The binder covers a mostly helical surface of the SiaC family regulatory phosphoprotein domain-containing protein from Ekhidna. Exposed leucines form a nonpolar patch there, bordered by lysines and by a stretch of acidic residues.

Target sequence: MDYFRKATATSPAVIMDAQYQSVLIKGSSTCINMDEYGSVLKVIQVQLNRGNYSDVNIKLSHFNTRAAKALLLLFKSIKTSNKSIAINWVYDKSNEEMKQMGQDYSDLLEMEFNFSCN

Starting minibinder, 91 residues: SLAGNLTSAEKRPVILDVGEVVKKRLVTRPRRGVHLAYYARMAASDDKSKTAFLKVVKEMADVATRAGHPDAAAALLERYGSPEALAKEDN

Co-folded model of the target and the binder:
């Protein structure tokens, strides 16, 4: 497979599956180590450029400012690539703040996101 | 190596692009524009990118003022208009 990173209590799972052309970022992203986020972001960017992915699925329950910055940079890089990659923002129905963060990214980057709740 | 993969050169285009969208929102939806300015601040994490952000904040405030929204301009400058303000917002 292209890439797999196991989730921890403070960092999300990242799964990049070339067969299904799908990227999943799932869990909680509260780690304070910005170098870790930079490393993961770079791997995702490289693989998105090399591969033929159709969607990126964000299923985060919580994330801090550092993770929010990493996501902003990731989405910006996807937009500048001009690839047809759908952004699926999945949030818990009880977590309206998470939904609003996805809407902020969509508005700010002028990118259409697909919103769904669990 | 992955060291320095989020450099000032990579952050500055993000800050500028976000700033352009914020300026558009400030004209007709000033509260929305002030809210979204946070994302440009968030990208400005080192001294060089903070310098770029401070320039963009002044432009945002000018746009807000010219569009008839002096309260939005004041809010932007209070929150982000100086290095001292940015140090306070880091918490």
């Amino acid at each position: 497979m292209d890439y797999f990173r196991k989730a921890t209590a403070t960092s999300p799972a990242v799964i990049m599956d070339a067969q299904y052309q799908s990227v999943l970022i799932k869990g909680s992203s509260t780690c304070i180590n910005m170098d870790e986020y930079g490393s993961v972001l770079k791997v995702i960017q490289v693989q998105l450029n090399r591969g033929n992915y159709s969607d990126v699925n964000i299923k985060l329950s919580h994330f801090n400012t550092r993770a929010a910055k990493a996501l902003l940079l990731l989405f910006k890089s996807i937009k500048t690539s001009n690839k047809s990659i759908a952004i699926n923002w999945v949030y818990d129905k009880s977590n309206e703040e998470m939904k609003q963060m996805g809407q902020d990214y969509s508005d700010l980057l002028e990118m259409e996101f697909n919103f769904s709740c669990n | 190596s992955l060291a320095g993969n989020l450099t000032s050169a990579e952050k500055r285009p993000v800050i500028l692009d976000v700033g352009e969208v914020v300026k558009k929102r400030l004209v007709t939806r000033p509260r929305r524009g002030v809210h979204l300015a946070y994302y440009a601040r968030m990208a400005a994490s080192d001294d060089k990118s903070k310098t770029a952000f401070l320039k963009v904040v002044k432009e945002m405030a000018d746009v807000a003022t010219r569009a008839g929204h002096p309260d939005a301009a004041a809010a932007l400058l209070e929150r982000y208009g100086s290095p001292e303000a940015l140090a306070k917002e880091d918490n």

The binder meets this surface with its first two helices and nearby loops. Every structure here is predicted, and every effect comes from comparing computed interfaces rather than from measurement. Each step makes one binder mutation in the working design, the best variant up to that point, and is judged against it.

## Step 1: E20R

Q: Binder E20, in helix 1, has no steady contact with the target. What does E20R do?

A: It is predicted to strengthen binding and is carried forward. R20 forms a salt bridge with target E110, probably because a long, positive side chain can reach a carboxylate that glutamate would repel.

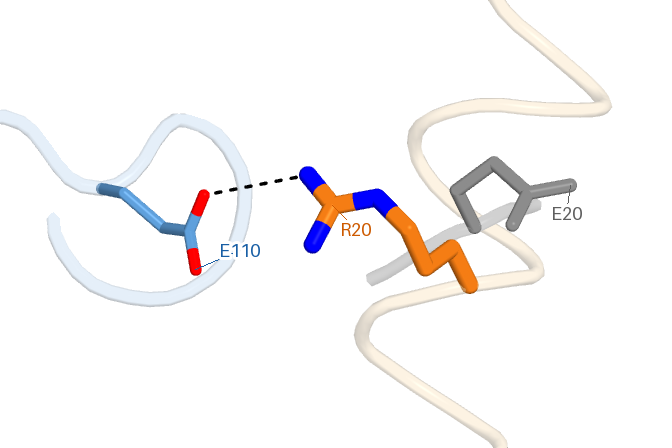
E20R beside target E110, with the old side chain in gray, the new one in orange and the target in blue. Each close-up shows one of several predicted models, with close polar atoms joined by dashes; the discussion ignores those that don't recur across predictions.

## Step 2: R32K

Q: Binder R32, in helix 2, forms salt bridges with target D104 and D107. How does R32K fare?

A: The variant is predicted to bind worse, so R32 stays. Lysine pairs only with target D104. Its single amine seems unable to span two aspartates as arginine's broad guanidinium group does.

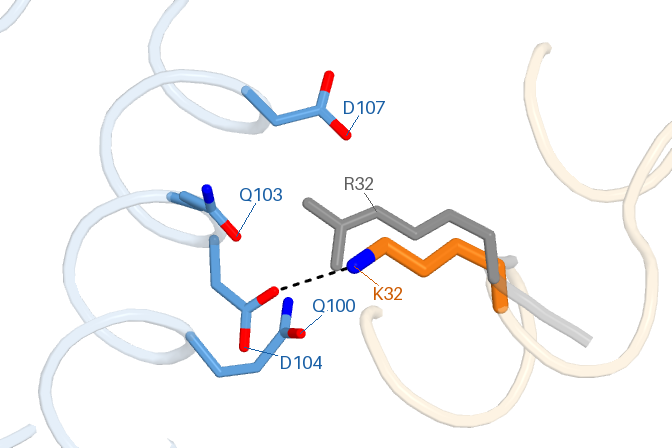
R32K with target Q100, Q103, D104 and D107.

## Step 3: L6H

Q: Binder L6, in the N-terminal loop, grazes target L41 and K42. What follows from L6H?

A: It is predicted to destabilize the complex greatly and is dropped. The variant cannot be placed reliably on the target, so there are no new contacts to explain the loss.

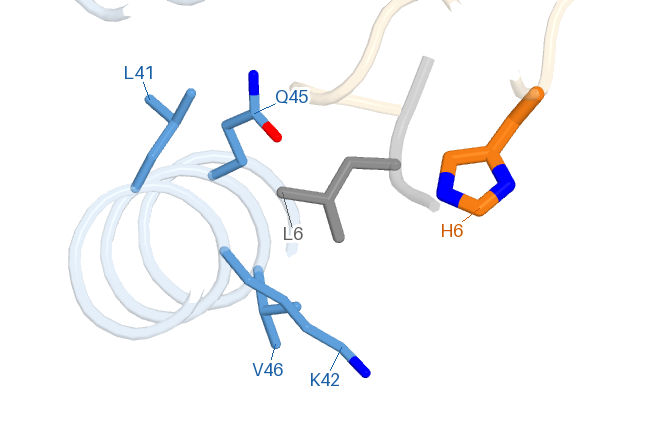
L6H overlaid on the earlier pose, near target L41, K42, Q45 and V46.

## Step 4: H35R

Q: Binder H35, in helix 2, rests against target D104 and hydrogen-bonds to it. What is the effect of H35R?

A: Predicted binding is about the same, and H35 remains. Arginine makes salt bridges with target E97 and D104 and a hydrogen bond to target Q100. The cost of ordering and desolvating a flexible, charged side chain may cancel these gains.

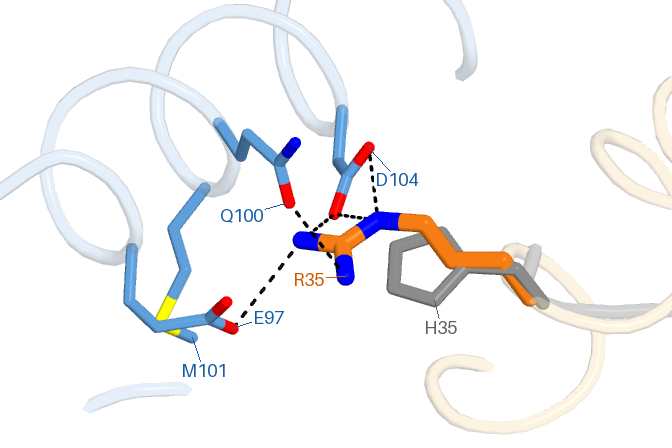
H35R with target E97, Q100, M101 and D104.

## Step 5: L6E

Q: Binder L6 lies in light contact with target L41 and K42. How does L6E compare?

A: This mutation is expected to hurt badly and is not kept. No dependable bound arrangement emerges. The loop may need a nonpolar residue here in this design, though leucine's slight contacts do not explain so large an effect.

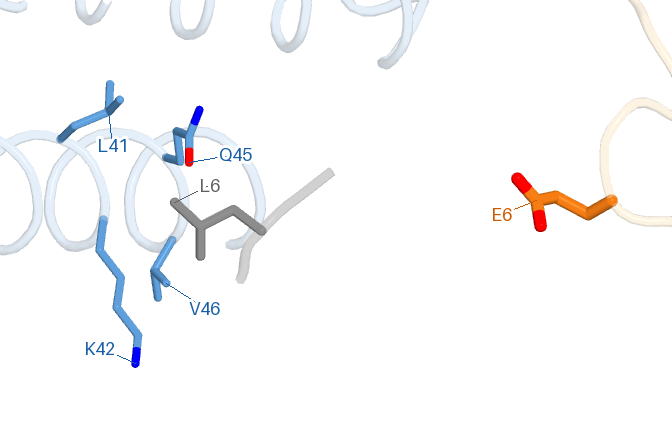
L6E overlaid on the earlier pose, near target L41, K42, Q45 and V46.

## Step 6: S45D

Q: Binder S45, in the loop after helix 2, hydrogen-bonds to target K69. What does S45D do?

A: It is computed to be favorable and joins the working design. The hydrogen bond becomes a salt bridge, likely a better match for the lysine's charge. Binder K11 also no longer sits near the like-charged target K69, and binder L6 settles against target L41.

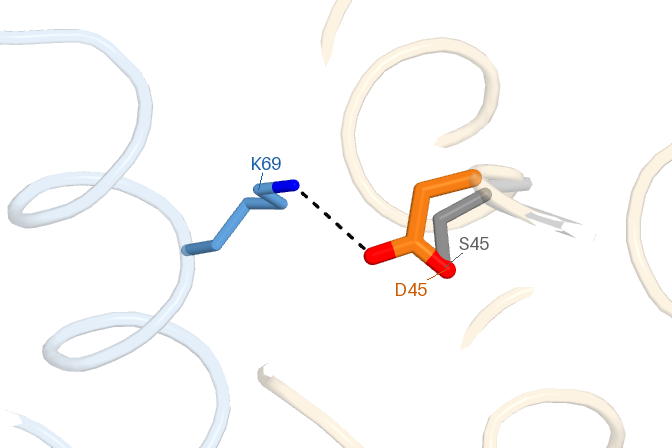
S45D beside target K69.

## Step 7: L6M

Q: Binder L6 now lies against target G38, L41 and L73. What happens with L6M?

A: Little changes in predicted binding, so L6 stays. Methionine touches only target L73, but its similar nonpolar character may make it an adequate substitute.

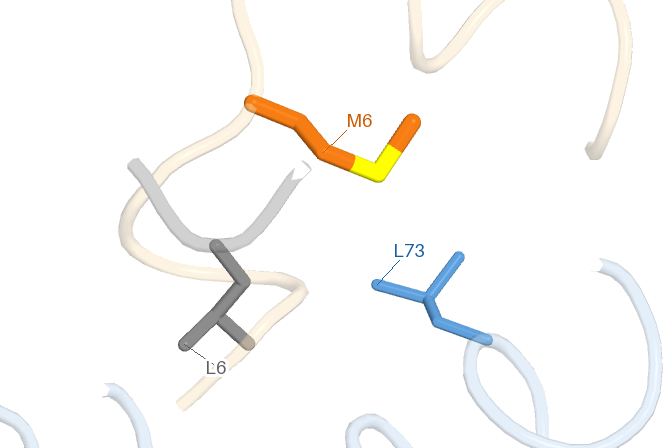
L6M near target L73, with the old binder overlaid on the new pose.

## Step 8: Y39F

Q: Binder Y39, in helix 2, sits against target D104, Y105 and L108 and donates a hydrogen bond to that aspartate. How does Y39F fare?

A: It is predicted to weaken binding and is set aside. Phenylalanine keeps the packing and adds target M101, but lacks the hydroxyl. The lost hydrogen bond is the likely cost.

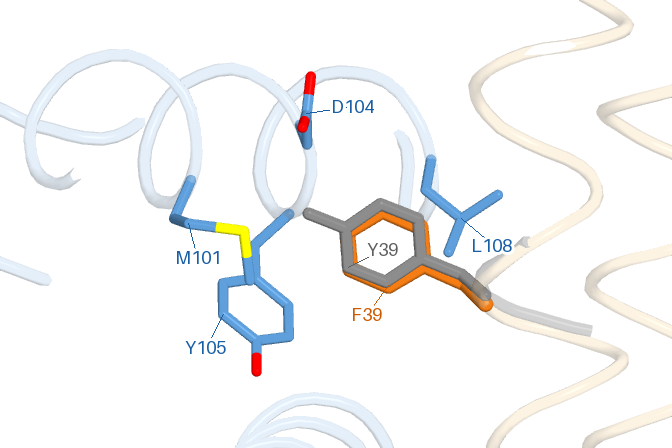
Y39F with target M101, D104, Y105 and L108.

## Step 9: L36F

Q: Binder L36, in helix 2, contacts target D104 and L108. What comes of L36F?

A: The variant is predicted to bind far worse, and L36 is retained. Phenylalanine keeps both neighbors and reaches target D107, while binder L6 loses target L41. The ring may be too bulky for this spot, disturbing how the binder sits.

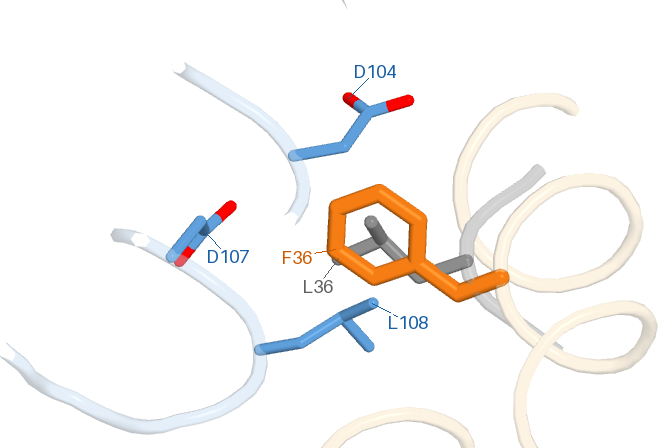
L36F with target D104, D107 and L108.

## Step 10: L16N

Q: Binder L16, in helix 1, makes no lasting target contact. What does L16N do?

A: It is computed to be roughly neutral and is not adopted. Asparagine finds no partner either, as expected of a position outside the interface. Binder K11 comes near target K69 again, without evident cost.

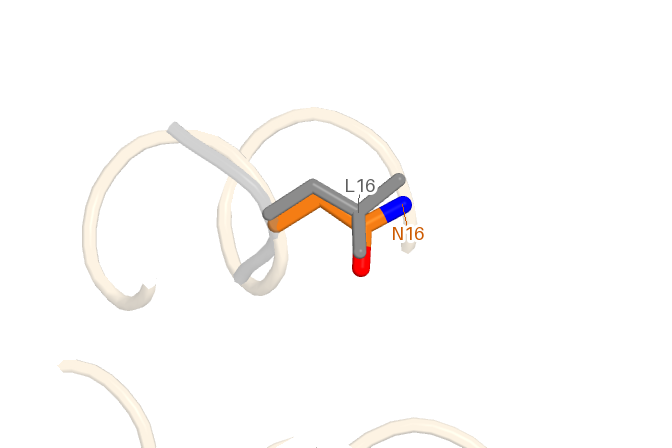
L16N, with no target residue close enough to draw.

## Step 11: R25F

Q: Binder R25, in helix 1, forms a salt bridge with target D107. How does R25F compare?

A: It is predicted to stabilize the complex and is carried forward. The ring lies against target D107. Elsewhere, binder L2 gains contact with target L41, Q45 and L73, while binder L6 and V14 lose target L41 and L72, respectively. The benefit could come from the ring's packing, the rearranged N-terminal loop, or both.

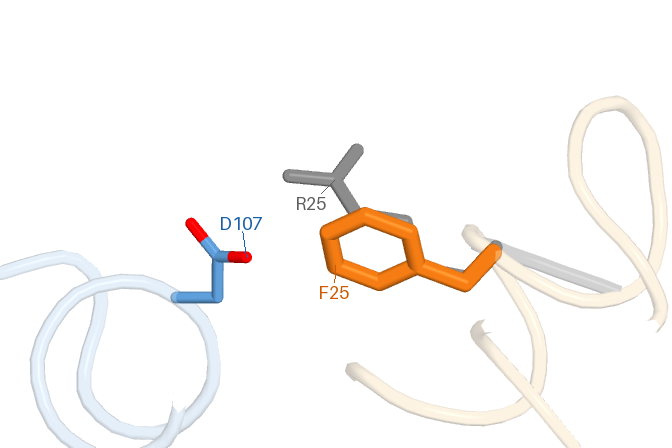
R25F beside target D107.

## Step 12: Y39W

Q: Binder Y39 hydrogen-bonds to target D104 and nestles among target D104, Y105 and L108. What is the effect of Y39W?

A: Predicted binding holds about level, so Y39 stays. Tryptophan keeps these contacts and adds target A68, L72 and M101, although binder M42 and Y38 lose contacts of their own. Together with Y39F, this suggests that hydrogen bonding to target D104 matters more than ring size.

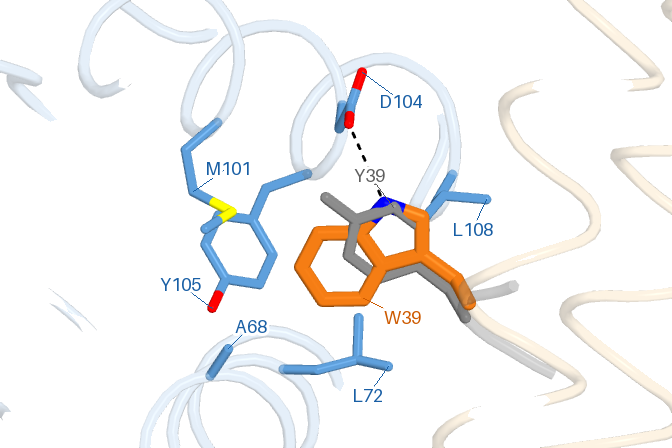
Y39W with target A68, L72, M101, D104, Y105 and L108.

## Step 13: A43F

Q: Binder A43, in helix 2, just brushes target K69. What happens with A43F?

A: The mutation is expected to help, and the working design takes it up. F43 covers target K69, L72 and L73, probably burying nonpolar surface beyond alanine's reach. Binder Y39 also takes over from binder M42 in contacting target L72.

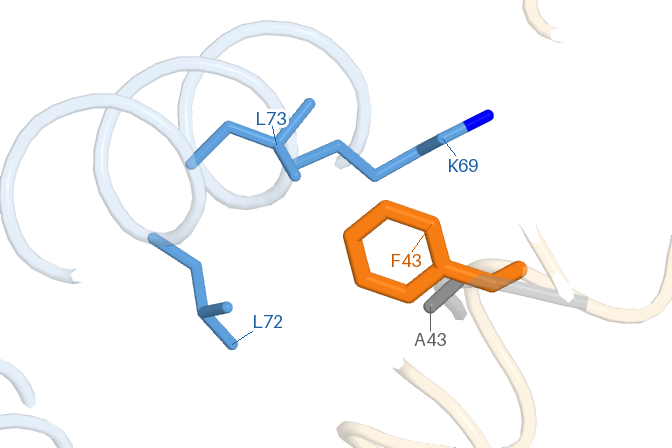
A43F with target K69, L72 and L73.

## Step 14: Y38K

Q: Binder Y38, in helix 2, hydrogen-bonds to target T65. How does Y38K fare?

A: The variant is predicted to bind about as well and is not kept. Lysine loses the hydrogen bond and only skims target D104, which suggests that the bond contributes little.

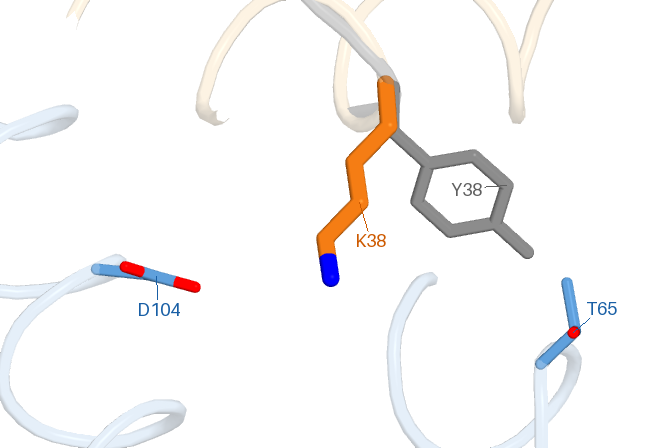
Y38K with target T65 and D104.

## Step 15: F25Y

Q: Binder F25 rests on target D107. What does F25Y do?

A: The computed effect is negligible, and F25 remains. Tyrosine makes the same contact, and its hydroxyl apparently adds nothing useful.

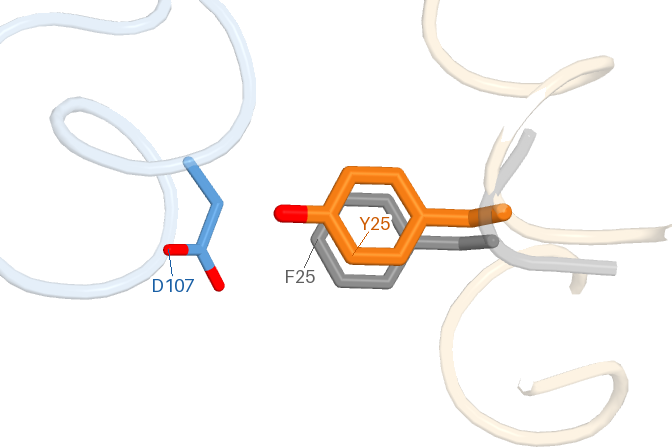
F25Y beside target D107.

## Step 16: L6E

Q: In the current working design, binder L6 has only a glancing contact with target L73. What does L6E do here?

A: It leaves predicted binding about unchanged and is not adopted. E6 has no steady partner, and binder L2 loses target L73. The same mutation is computed to be very unfavorable in step 5, so the mutations kept since then may have reduced the binder's reliance on this loop.

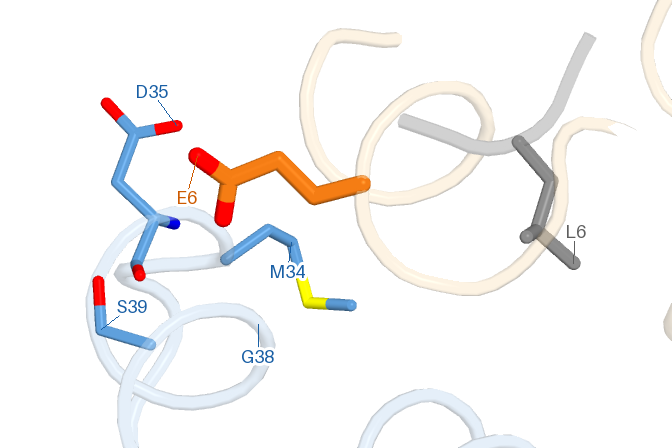
L6E near target M34, D35, G38 and S39, with the old binder overlaid on the new pose.

## Step 17: L2V

Q: Binder L2, in the N-terminal loop, leans on target L73. How does L2V compare?

A: It is expected to make little difference, so L2 stays. The shorter valine loses steady contact with the target, implying that this contact is dispensable.

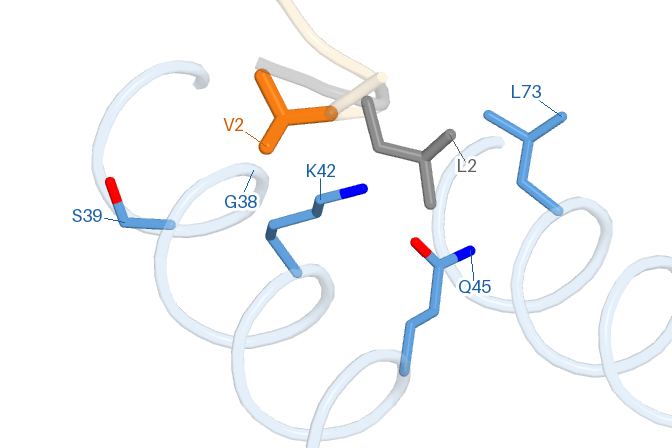
L2V with target G38, S39, K42, Q45 and L73.

## What this target wants

The best design overall carries E20R+R25F+A43F+S45D. It is predicted to bind far better than the start, with a confidently modelled interface.

Final sequence: SLAGNLTSAEKRPVILDVGRVVKKFLVTRPRRGVHLAYYARMFADDDKSKTAFLKVVKEMADVATRAGHPDAAAALLERYGSPEALAKEDN

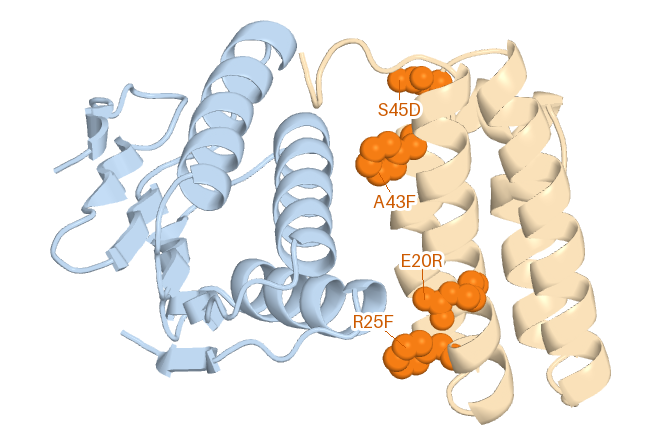
The final complex, with the target in pale blue, the binder in pale orange and the side chains that differ from the start as orange spheres.

The predictions favor an interface built around binder helix 2. They call for arginine at 32 to span target D104 and D107, leucine at 36 against target L108, and an aromatic hydrogen-bond donor at 39, tyrosine or tryptophan, for target D104. Phenylalanine at 43 extends this core over target L72 and L73.

At the edges, the predictions favor complementary charges, with arginine at 20 facing target E110 and aspartate at 45 facing target K69. Position 25 is an exception, where an aromatic ring ranks above a salt-bridging arginine. Binder positions 2, 16, 35 and 38 tolerate the substitutions tried, without predicted gain.

The changes to avoid are lysine at 32 and phenylalanine at 36 or 39. Leucine or methionine is the safer choice at 6, where polar residues are computed to be very costly in an early design, although glutamate is tolerated in the final one.